Client: What surface does this minibinder cover on its target, a bacterial tautomerase?

The target sequence is: MPHLQFEFNRSLTDSDKIEFAEDVRQLFSDVMDTGTDHISISIREYGTYNLSIGRADEPKKGIAVVNADIREGRTMEQRRTLCLGFMDLIEDRWNLPKEQMYVTLTEHKGEDFHLLERYLASWQEGEDPLAD

The starting binder, 78 residues long, is: MSLVELLERIYERVEGPYLKFLAKRLAREVRRGAPPAKIRGAMERHIRALKEAAEEGDEDAAVGYRELAGQYEARFLQ

Backbone model:
């Protein structure tokens, strides 16, 4: 049940945001072996100089910053693939080079994720409330 | 062999999650009729990744590299 956060120092069209979010949900589902229904995505737009990365001294070329809040338990290879996938999707859609991107992951215990009235520890077993 | 059939074979053959993801994503884009420029770019990314894995000793990636590069050439470099 991740919370995926994308920050850009430019305005994005509504169609790009919708299509990007769809691609991000599919990426996460493919890599992390989960469904798409409970993937939360934030897209934040900033002015040109509201984001900076030390090695990327040309904010006018665009900057993207990503953080993914994910549950513990995936492999390092899955986590790396997810990060590479985020950068691939951003590069493909907006022609932003990877040098202008910064990506982090934050792992949390399953019980720190809440879905409706319950936390994910009980849902972790692959059951839904109505089927269980 | 169609591009989708080749990508499905690459998916089954390679071990790494990133190479599998690239194959699955590209096959999805081809099936939904993505523009030729998008397919070309995605093929180039996948070919680059397969080549890098082959250079590190991944024999299955080496096979995939040759096959996908051949289809790329036939499709875009006549």
């Amino acid at each position: 049940m991740p919370h995926l956060q994308f920050e850009f120092n430019r305005s994005l069209t509504d169609s790009d945001k919708i299509e990007f979010a769809e691609d991000v949900r599919q990426l996460f589902s493919d890599v992390m072996d989960t469904g798409t229904d409970h993937i939360s995505i934030s897209i934040r737009e900033y002015g040109t100089y509201n984001l900076s990365i030390g090695r990327a001294d040309e904010p006018k070329k665009g900057i993207a910053v990503v953080n993914a809040d994910i549950r513990e338990g995936r492999t390092m290879e899955q986590r790396r693939t997810l990060c590479l996938g985020f950068m691939d999707l951003i590069e493909d859609r907006w022609n932003l080079p990877k040098e202008q991107m910064y990506v982090t992951l934050t792992e949390h215990k399953g019980e720190d994720f809440h879905l409706l009235e319950r936390y994910l520890a009980s849902w972790q077993e692959g059951e839904d409330p109505l089927a269980d | 062999m169609s591009l989708v059939e080749l990508l499905e074979r690459i998916y089954e053959r390679v071990e790494g999650p990133y190479l599998k993801f690239l194959a699955k994503r590209l096959a999805r884009e081809v099936r939904r009729g993505a523009p030729p420029a998008k397919i070309r770019g995605a093929m180039e990314r996948h070919i680059r990744a397969l080549k890098e894995a082959a250079e590190e000793g991944d024999e299955d990636a080496a096979v995939g590299y040759r096959e996908l590069a051949g289809q790329y050439e036939a499709r875009f470099l006549q």

Consultant: It covers a mostly helical surface, where the target's nonpolar Leu27, Val31, Leu84 and Leu89 lie among the acidic Asp23, Asp30, Asp88, Glu91 and Asp92. The binder meets it with its second and third helices. Every structure and outcome here is a computed prediction, with nothing measured in a lab.

Client: With the starting design as the reference, how does Tyr18His fare?

Consultant: Tyr18, on the binder's second helix, rests against the target's Thr81, Leu84 and Asp88, with a hydrogen bond to Asp88 and a backbone hydrogen bond to Thr81. The candidate ranks worse. It has no reliable placement, perhaps because the smaller ring cannot reproduce tyrosine's reach and packing.

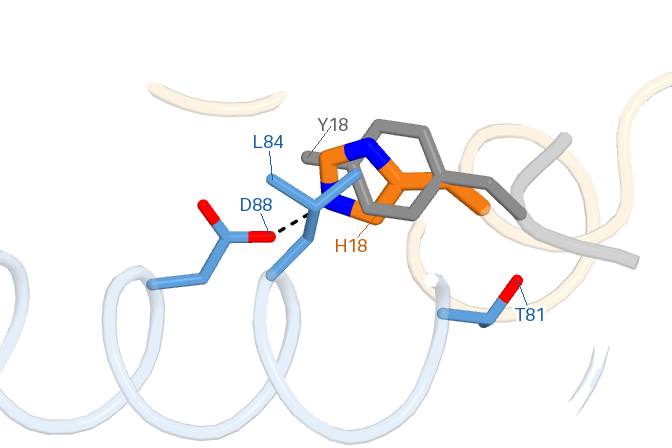
Tyr18His is shown with the old side chain in gray, the new one in orange and the target's Thr81, Leu84 and Asp88 in blue. Dashes in these pictures mark polar contacts in a single prediction; some don't hold up in repeat predictions, and the text doesn't count them.

Client: What about Tyr18Asp?

Consultant: This removes the same ring and its bond to the target's Asp88, and the result is a predicted loss. The binder's position is uncertain, but a short acid would plausibly pack poorly and repel Asp88.

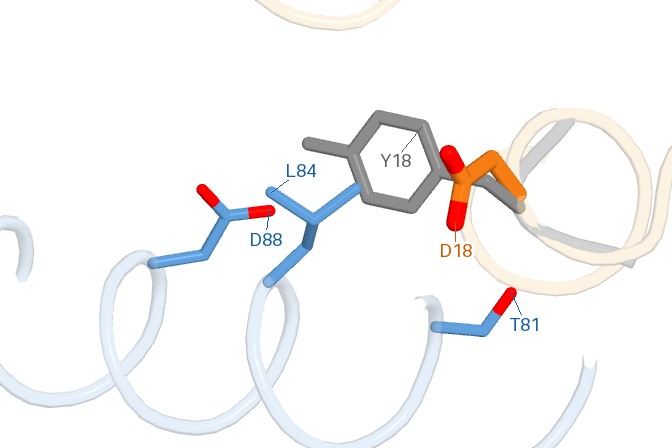
Tyr18Asp is overlaid on the reference pose beside the target's Thr81, Leu84 and Asp88.

Client: And Arg45Asn, on the binder's third helix?

Consultant: Arg45 lies against the target's Asp88 and forms salt bridges with Asp88, Glu91 and Asp92, though it also sits near the positive Lys98. Asparagine ranks worse. No dependable pose emerges; a short polar group may replace neither arginine's charge nor the packing of its long stem.

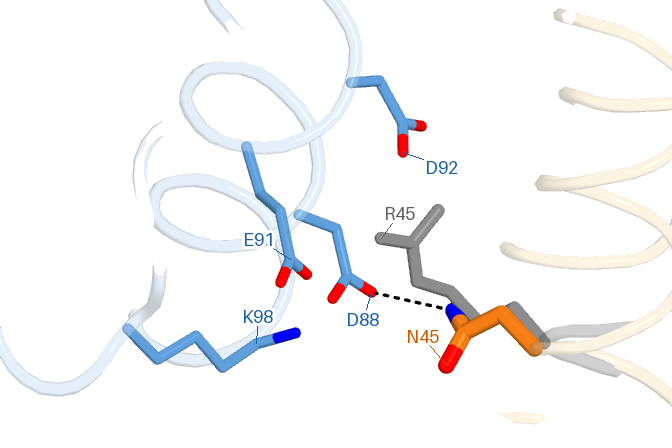
Arg45Asn appears with the target's Asp88, Glu91, Asp92 and Lys98.

Client: How does Arg45His compare with the reference?

Consultant: Histidine takes arginine's place at that same acidic cluster, and it brings a predicted loss. The complex is too uncertain to read contacts from, so a poor fit of the polar ring is only a guess.

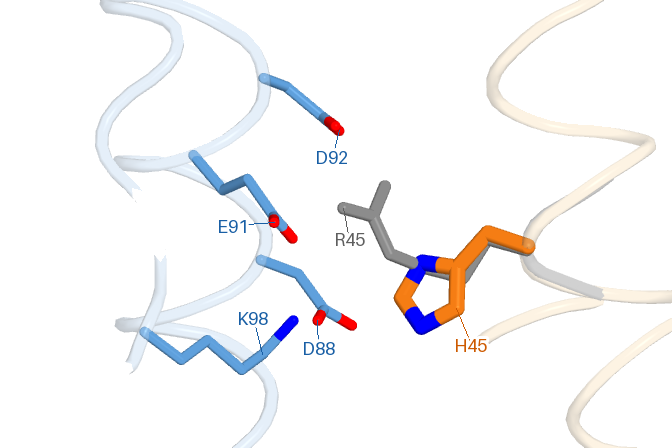
Arg45His is laid onto the reference pose near the target's Asp88, Glu91, Asp92 and Lys98.

Client: What does Phe21Trp do?

Consultant: Phe21, on the binder's second helix, touches the target's Leu27 and Val31. This candidate ranks better and becomes the reference. Tryptophan keeps those contacts and extends to the target's Asp30, Gly85, Asp88 and Leu89. The larger ring probably fills the space between the target's helices, where glycine leaves room. Elsewhere, binder Arg28 gains a hydrogen bond to target Gln26, and binder Lys38 a salt bridge to target Asp23.

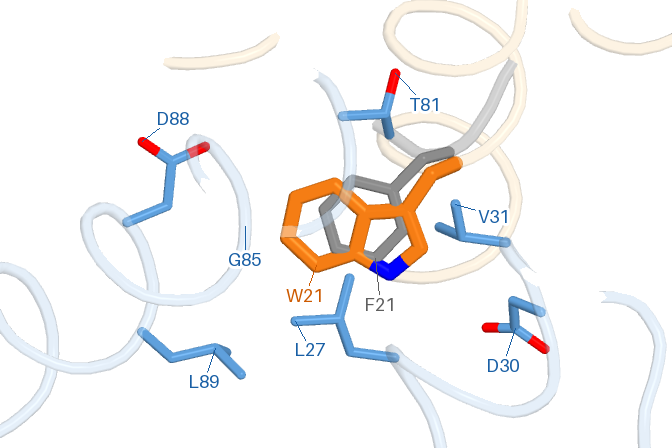
Phe21Trp is shown among the target's Leu27, Asp30, Val31, Gly85, Asp88 and Leu89.

Client: With Trp21 carried forward, what happens with Arg25Leu?

Consultant: Arg25, a helical turn further along the binder, pairs with the target's Asp92. The substitution is a predicted loss. Leucine finds no lasting partner, and the recently gained bonds to the target's Gln26 and Asp23 disappear. Reaching Asp92 probably takes a long, positive side chain.

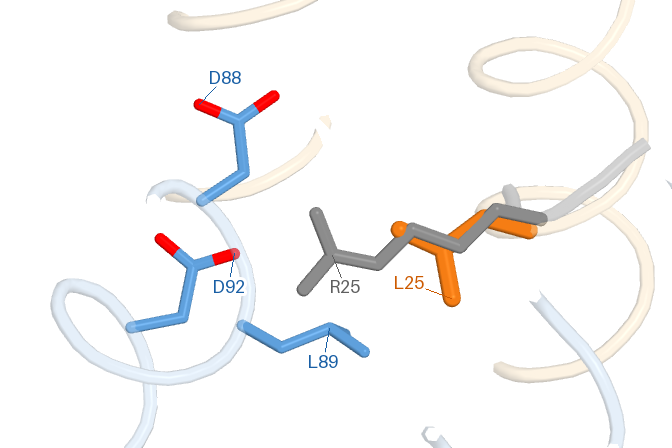
Arg25Leu appears beside the target's Asp88, Leu89 and Asp92.

Client: How does Tyr18Asp fare in this background?

Consultant: Here tyrosine still contacts the target's Thr81 and Leu84 and hydrogen bonds to Asp88. The candidate ranks far worse, with no trustworthy pose. The binder's Trp21 apparently cannot make up for a missing ring and an acid placed near another acid.

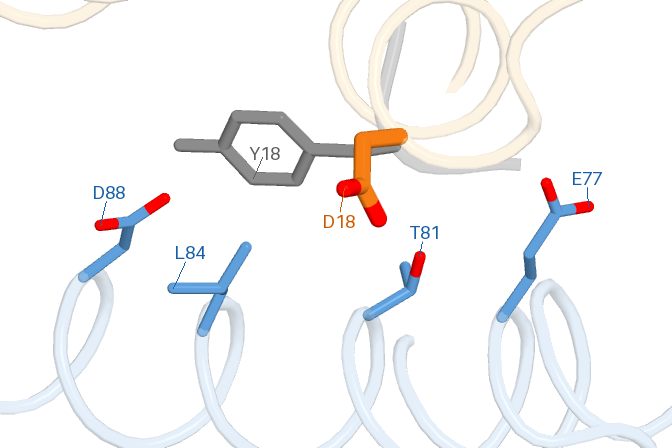
Tyr18Asp is superimposed on the reference pose with the target's Glu77, Thr81, Leu84 and Asp88.

Client: And Tyr18Phe?

Consultant: That removes just the hydroxyl from the residue bonded to the target's Asp88. It ranks worse. Phenylalanine lies against the target's Leu84 and Asp88, but the hydrogen bonds and the Thr81 contact are gone. Other pairings shift too: binder Arg25 gains a salt bridge to target Asp23, while binder Lys38 and Arg45 lose theirs to Asp23 and Glu91, respectively. Together, the substitutions here suggest that both ring and hydroxyl matter.

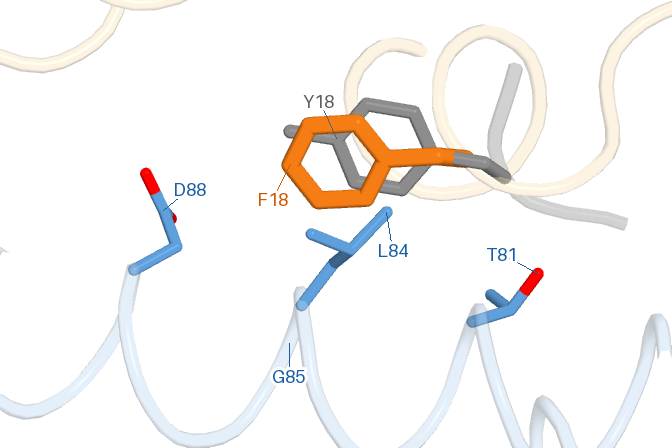
Tyr18Phe is drawn with the target's Thr81, Leu84, Gly85 and Asp88.

Client: What comes of Arg28Glu?

Consultant: Arg28, on the binder's second helix, leans on the target's Gln26, hydrogen bonds to it and forms a salt bridge with Asp30. Reversing the charge gives a predicted loss. Glutamate keeps none of these interactions and sits near Asp30, so attraction likely turns into repulsion.

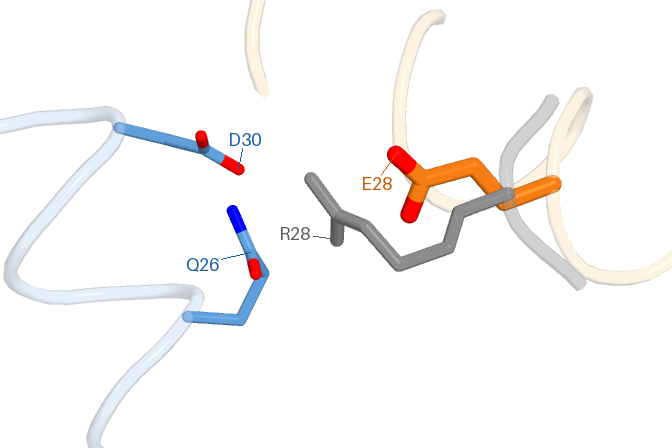
Arg28Glu is shown with the target's Gln26 and Asp30.

Client: What about Lys24Glu?

Consultant: Lys24, on the same binder helix, rests against the target's Asp30. Glutamate ranks worse. It still touches Asp30, which now brings negative charges together, a likely penalty. The bonds from binder Arg28 to target Gln26 and from binder Lys38 to target Asp23 are also lost.

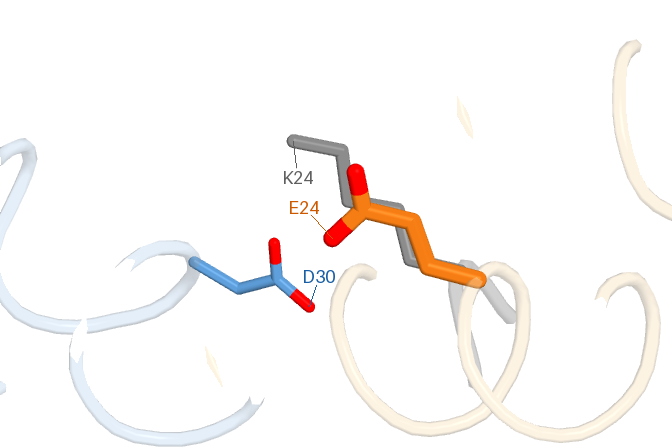
Lys24Glu appears next to the target's Asp30.

Client: Where does Arg45Met rank?

Consultant: In this reference, binder Arg45 still bridges to the target's Asp88, Glu91 and Asp92. The prediction is a loss. Methionine settles against Asp88 and Asp92, while binder Arg48 pairs with Glu91, close to target Lys98, and binder Arg25 reaches target Leu89. In this candidate, the new contacts seem not to repay what is given up.

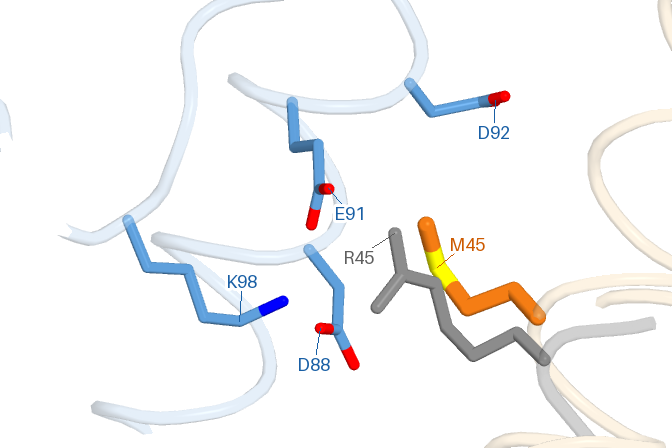
Arg45Met is drawn beside the target's Asp88, Glu91, Asp92 and Lys98.

Client: And Trp21Met?

Consultant: The binder's Trp21 spans from the target's Leu27, Asp30 and Val31 across to Gly85, Asp88 and Leu89. With methionine, the design ranks worse. It retains Leu27 and Val31 and picks up target Thr81, but loses the rest. A slim, flexible chain probably fills this space less well than a broad ring.

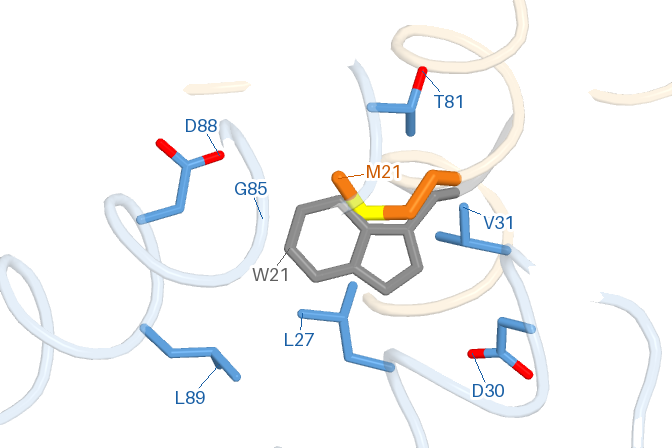
Trp21Met is shown among the target's Leu27, Asp30, Val31, Thr81, Gly85, Asp88 and Leu89.

Client: How does Arg28Lys do?

Consultant: It keeps the positive charge where arginine engages the target's Gln26 and Asp30. A predicted loss follows. Lysine only grazes Gln26 and makes no salt bridge to Asp30, which suggests that arginine's reach and its broad hydrogen-bonding tip matter beyond charge alone.

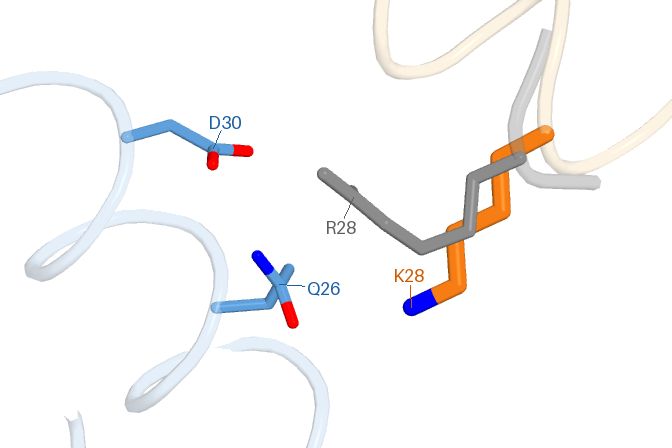
Arg28Lys appears with the target's Gln26 and Asp30.

Client: What about Arg28Ser?

Consultant: This puts a small polar residue in place of that same partner of the target's Gln26 and Asp30. The candidate ranks worse. Serine makes no consistent contact, probably because it is too short, and binder Trp21 loses touch with Asp30. The salt bridge to target Asp23 passes from binder Lys38 to Arg25.

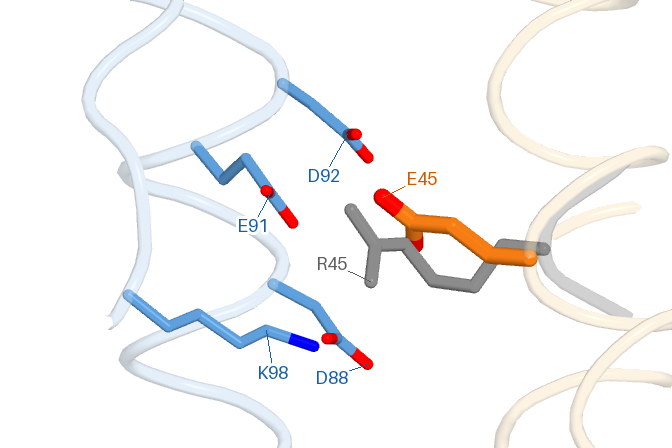
Arg28Ser is drawn with the target's Gln26 and Asp30.

Client: What is the prediction for Arg45Glu?

Consultant: Arginine at this position pairs with the target's Asp88, Glu91 and Asp92. Swapping it for glutamate produces a large predicted loss. The binder cannot be placed with confidence, and repulsion from that acidic cluster is the likely cause.

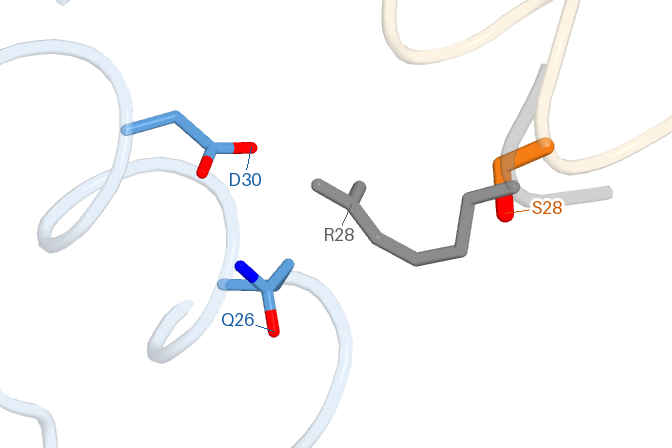
Arg45Glu is shown near the target's Asp88, Glu91, Asp92 and Lys98.

Client: And Lys38Arg?

Consultant: Lys38, on the binder's third helix, forms a salt bridge with the target's Asp23 and lies near its positive Arg93. The ranking is essentially unchanged, so the reference keeps lysine. Arginine stays near Arg93 without the salt bridge, and binder Arg28 loses its hydrogen bond to target Gln26. Those bonds may therefore count for little, including where other candidates lose them.

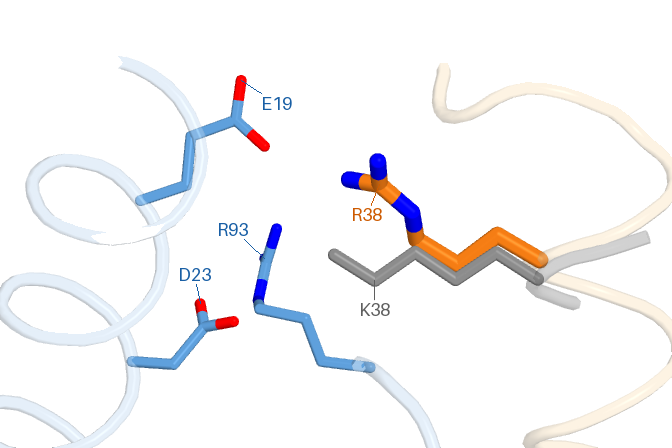
Lys38Arg appears with the target's Glu19, Asp23 and Arg93.

Client: What does Pro17Leu do?

Consultant: Pro17, on the binder's second helix, touches the target's Glu77 and Thr81. Leucine brings a predicted gain and joins Trp21 in the reference. It keeps those contacts, adds target Gln78 and makes a backbone hydrogen bond to Glu77. Unlike proline, leucine has a backbone NH to donate, and its side chain projects further; either feature could contribute.

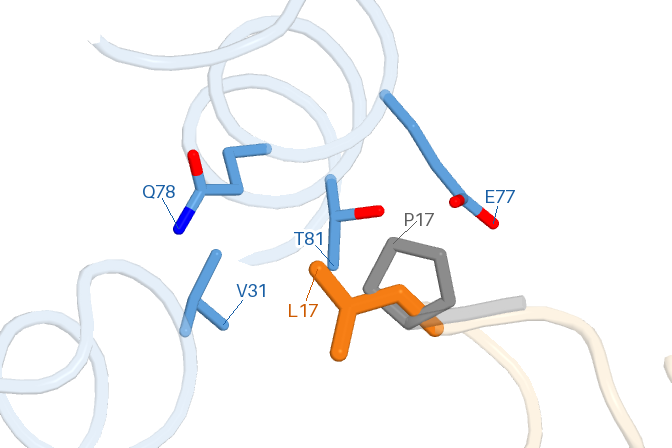
Pro17Leu is drawn with the target's Val31, Glu77, Gln78 and Thr81.

Client: On that reference, how does Arg45Leu fare?

Consultant: The binder's Arg45 again has salt bridges to the target's Asp88, Glu91 and Asp92, with Lys98 nearby. The candidate ranks better and becomes the reference. Leucine nestles against Asp88 and Asp92, binder Arg48 pairs with Glu91 near Lys98, and binder Arg25 touches target Leu89. Compact packing, with a neighbor supplying the charge, can apparently replace the old salt bridges. Yet methionine makes the same contacts and gives a predicted loss, so contacts alone do not explain the difference. Leucine's shape may matter, or the presence of binder Leu17.

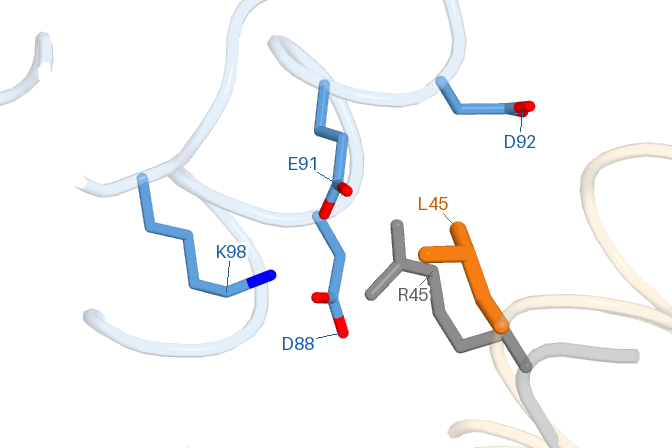
Arg45Leu is shown beside the target's Asp88, Glu91, Asp92 and Lys98.

Client: Which candidate is best overall?

Consultant: The one combining Pro17Leu, Phe21Trp and Arg45Leu. It ranks far better than the start, and its interface is predicted with confidence.

Its sequence is: MSLVELLERIYERVEGLYLKWLAKRLAREVRRGAPPAKIRGAMELHIRALKEAAEEGDEDAAVGYRELAGQYEARFLQ

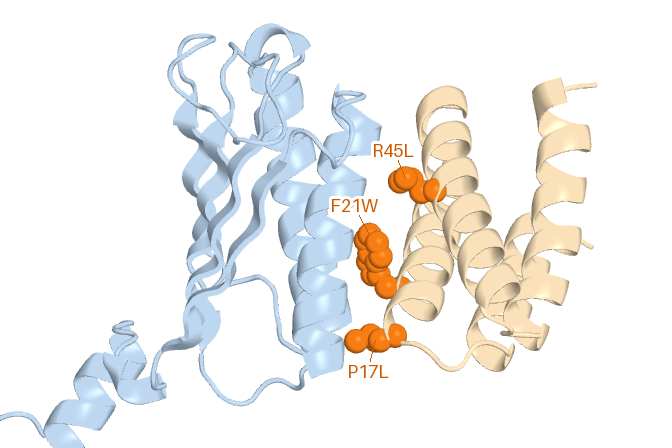
The whole final complex is shown with the target in pale blue, the binder in pale orange and the side chains that differ from the start as orange spheres.

Client: So what does this target want from a binder?

Consultant: The predictions favor an aromatic center on the binder's second helix: tryptophan at 21 to span the target's helices, and tyrosine at 18 to cover the target's Thr81 and Leu84 and hydrogen bond to Asp88. Leucine at 17 extends the interface along the target's Glu77 and Gln78.

Around that center, they favor long positive side chains facing the target's acids, with binder Lys24 and Arg28 at Asp30 and binder Arg25 at Asp92. Even lysine falls short at 28, whereas 38 accepts lysine or arginine. At 45 they favor leucine, at least alongside the binder's Leu17 and Trp21 and with Arg48 available to pair with target Glu91.

The choices to avoid are acids at binder positions 18, 24, 28 and 45, smaller side chains at 18, 21, 25 and 28, and asparagine, histidine or methionine at 45.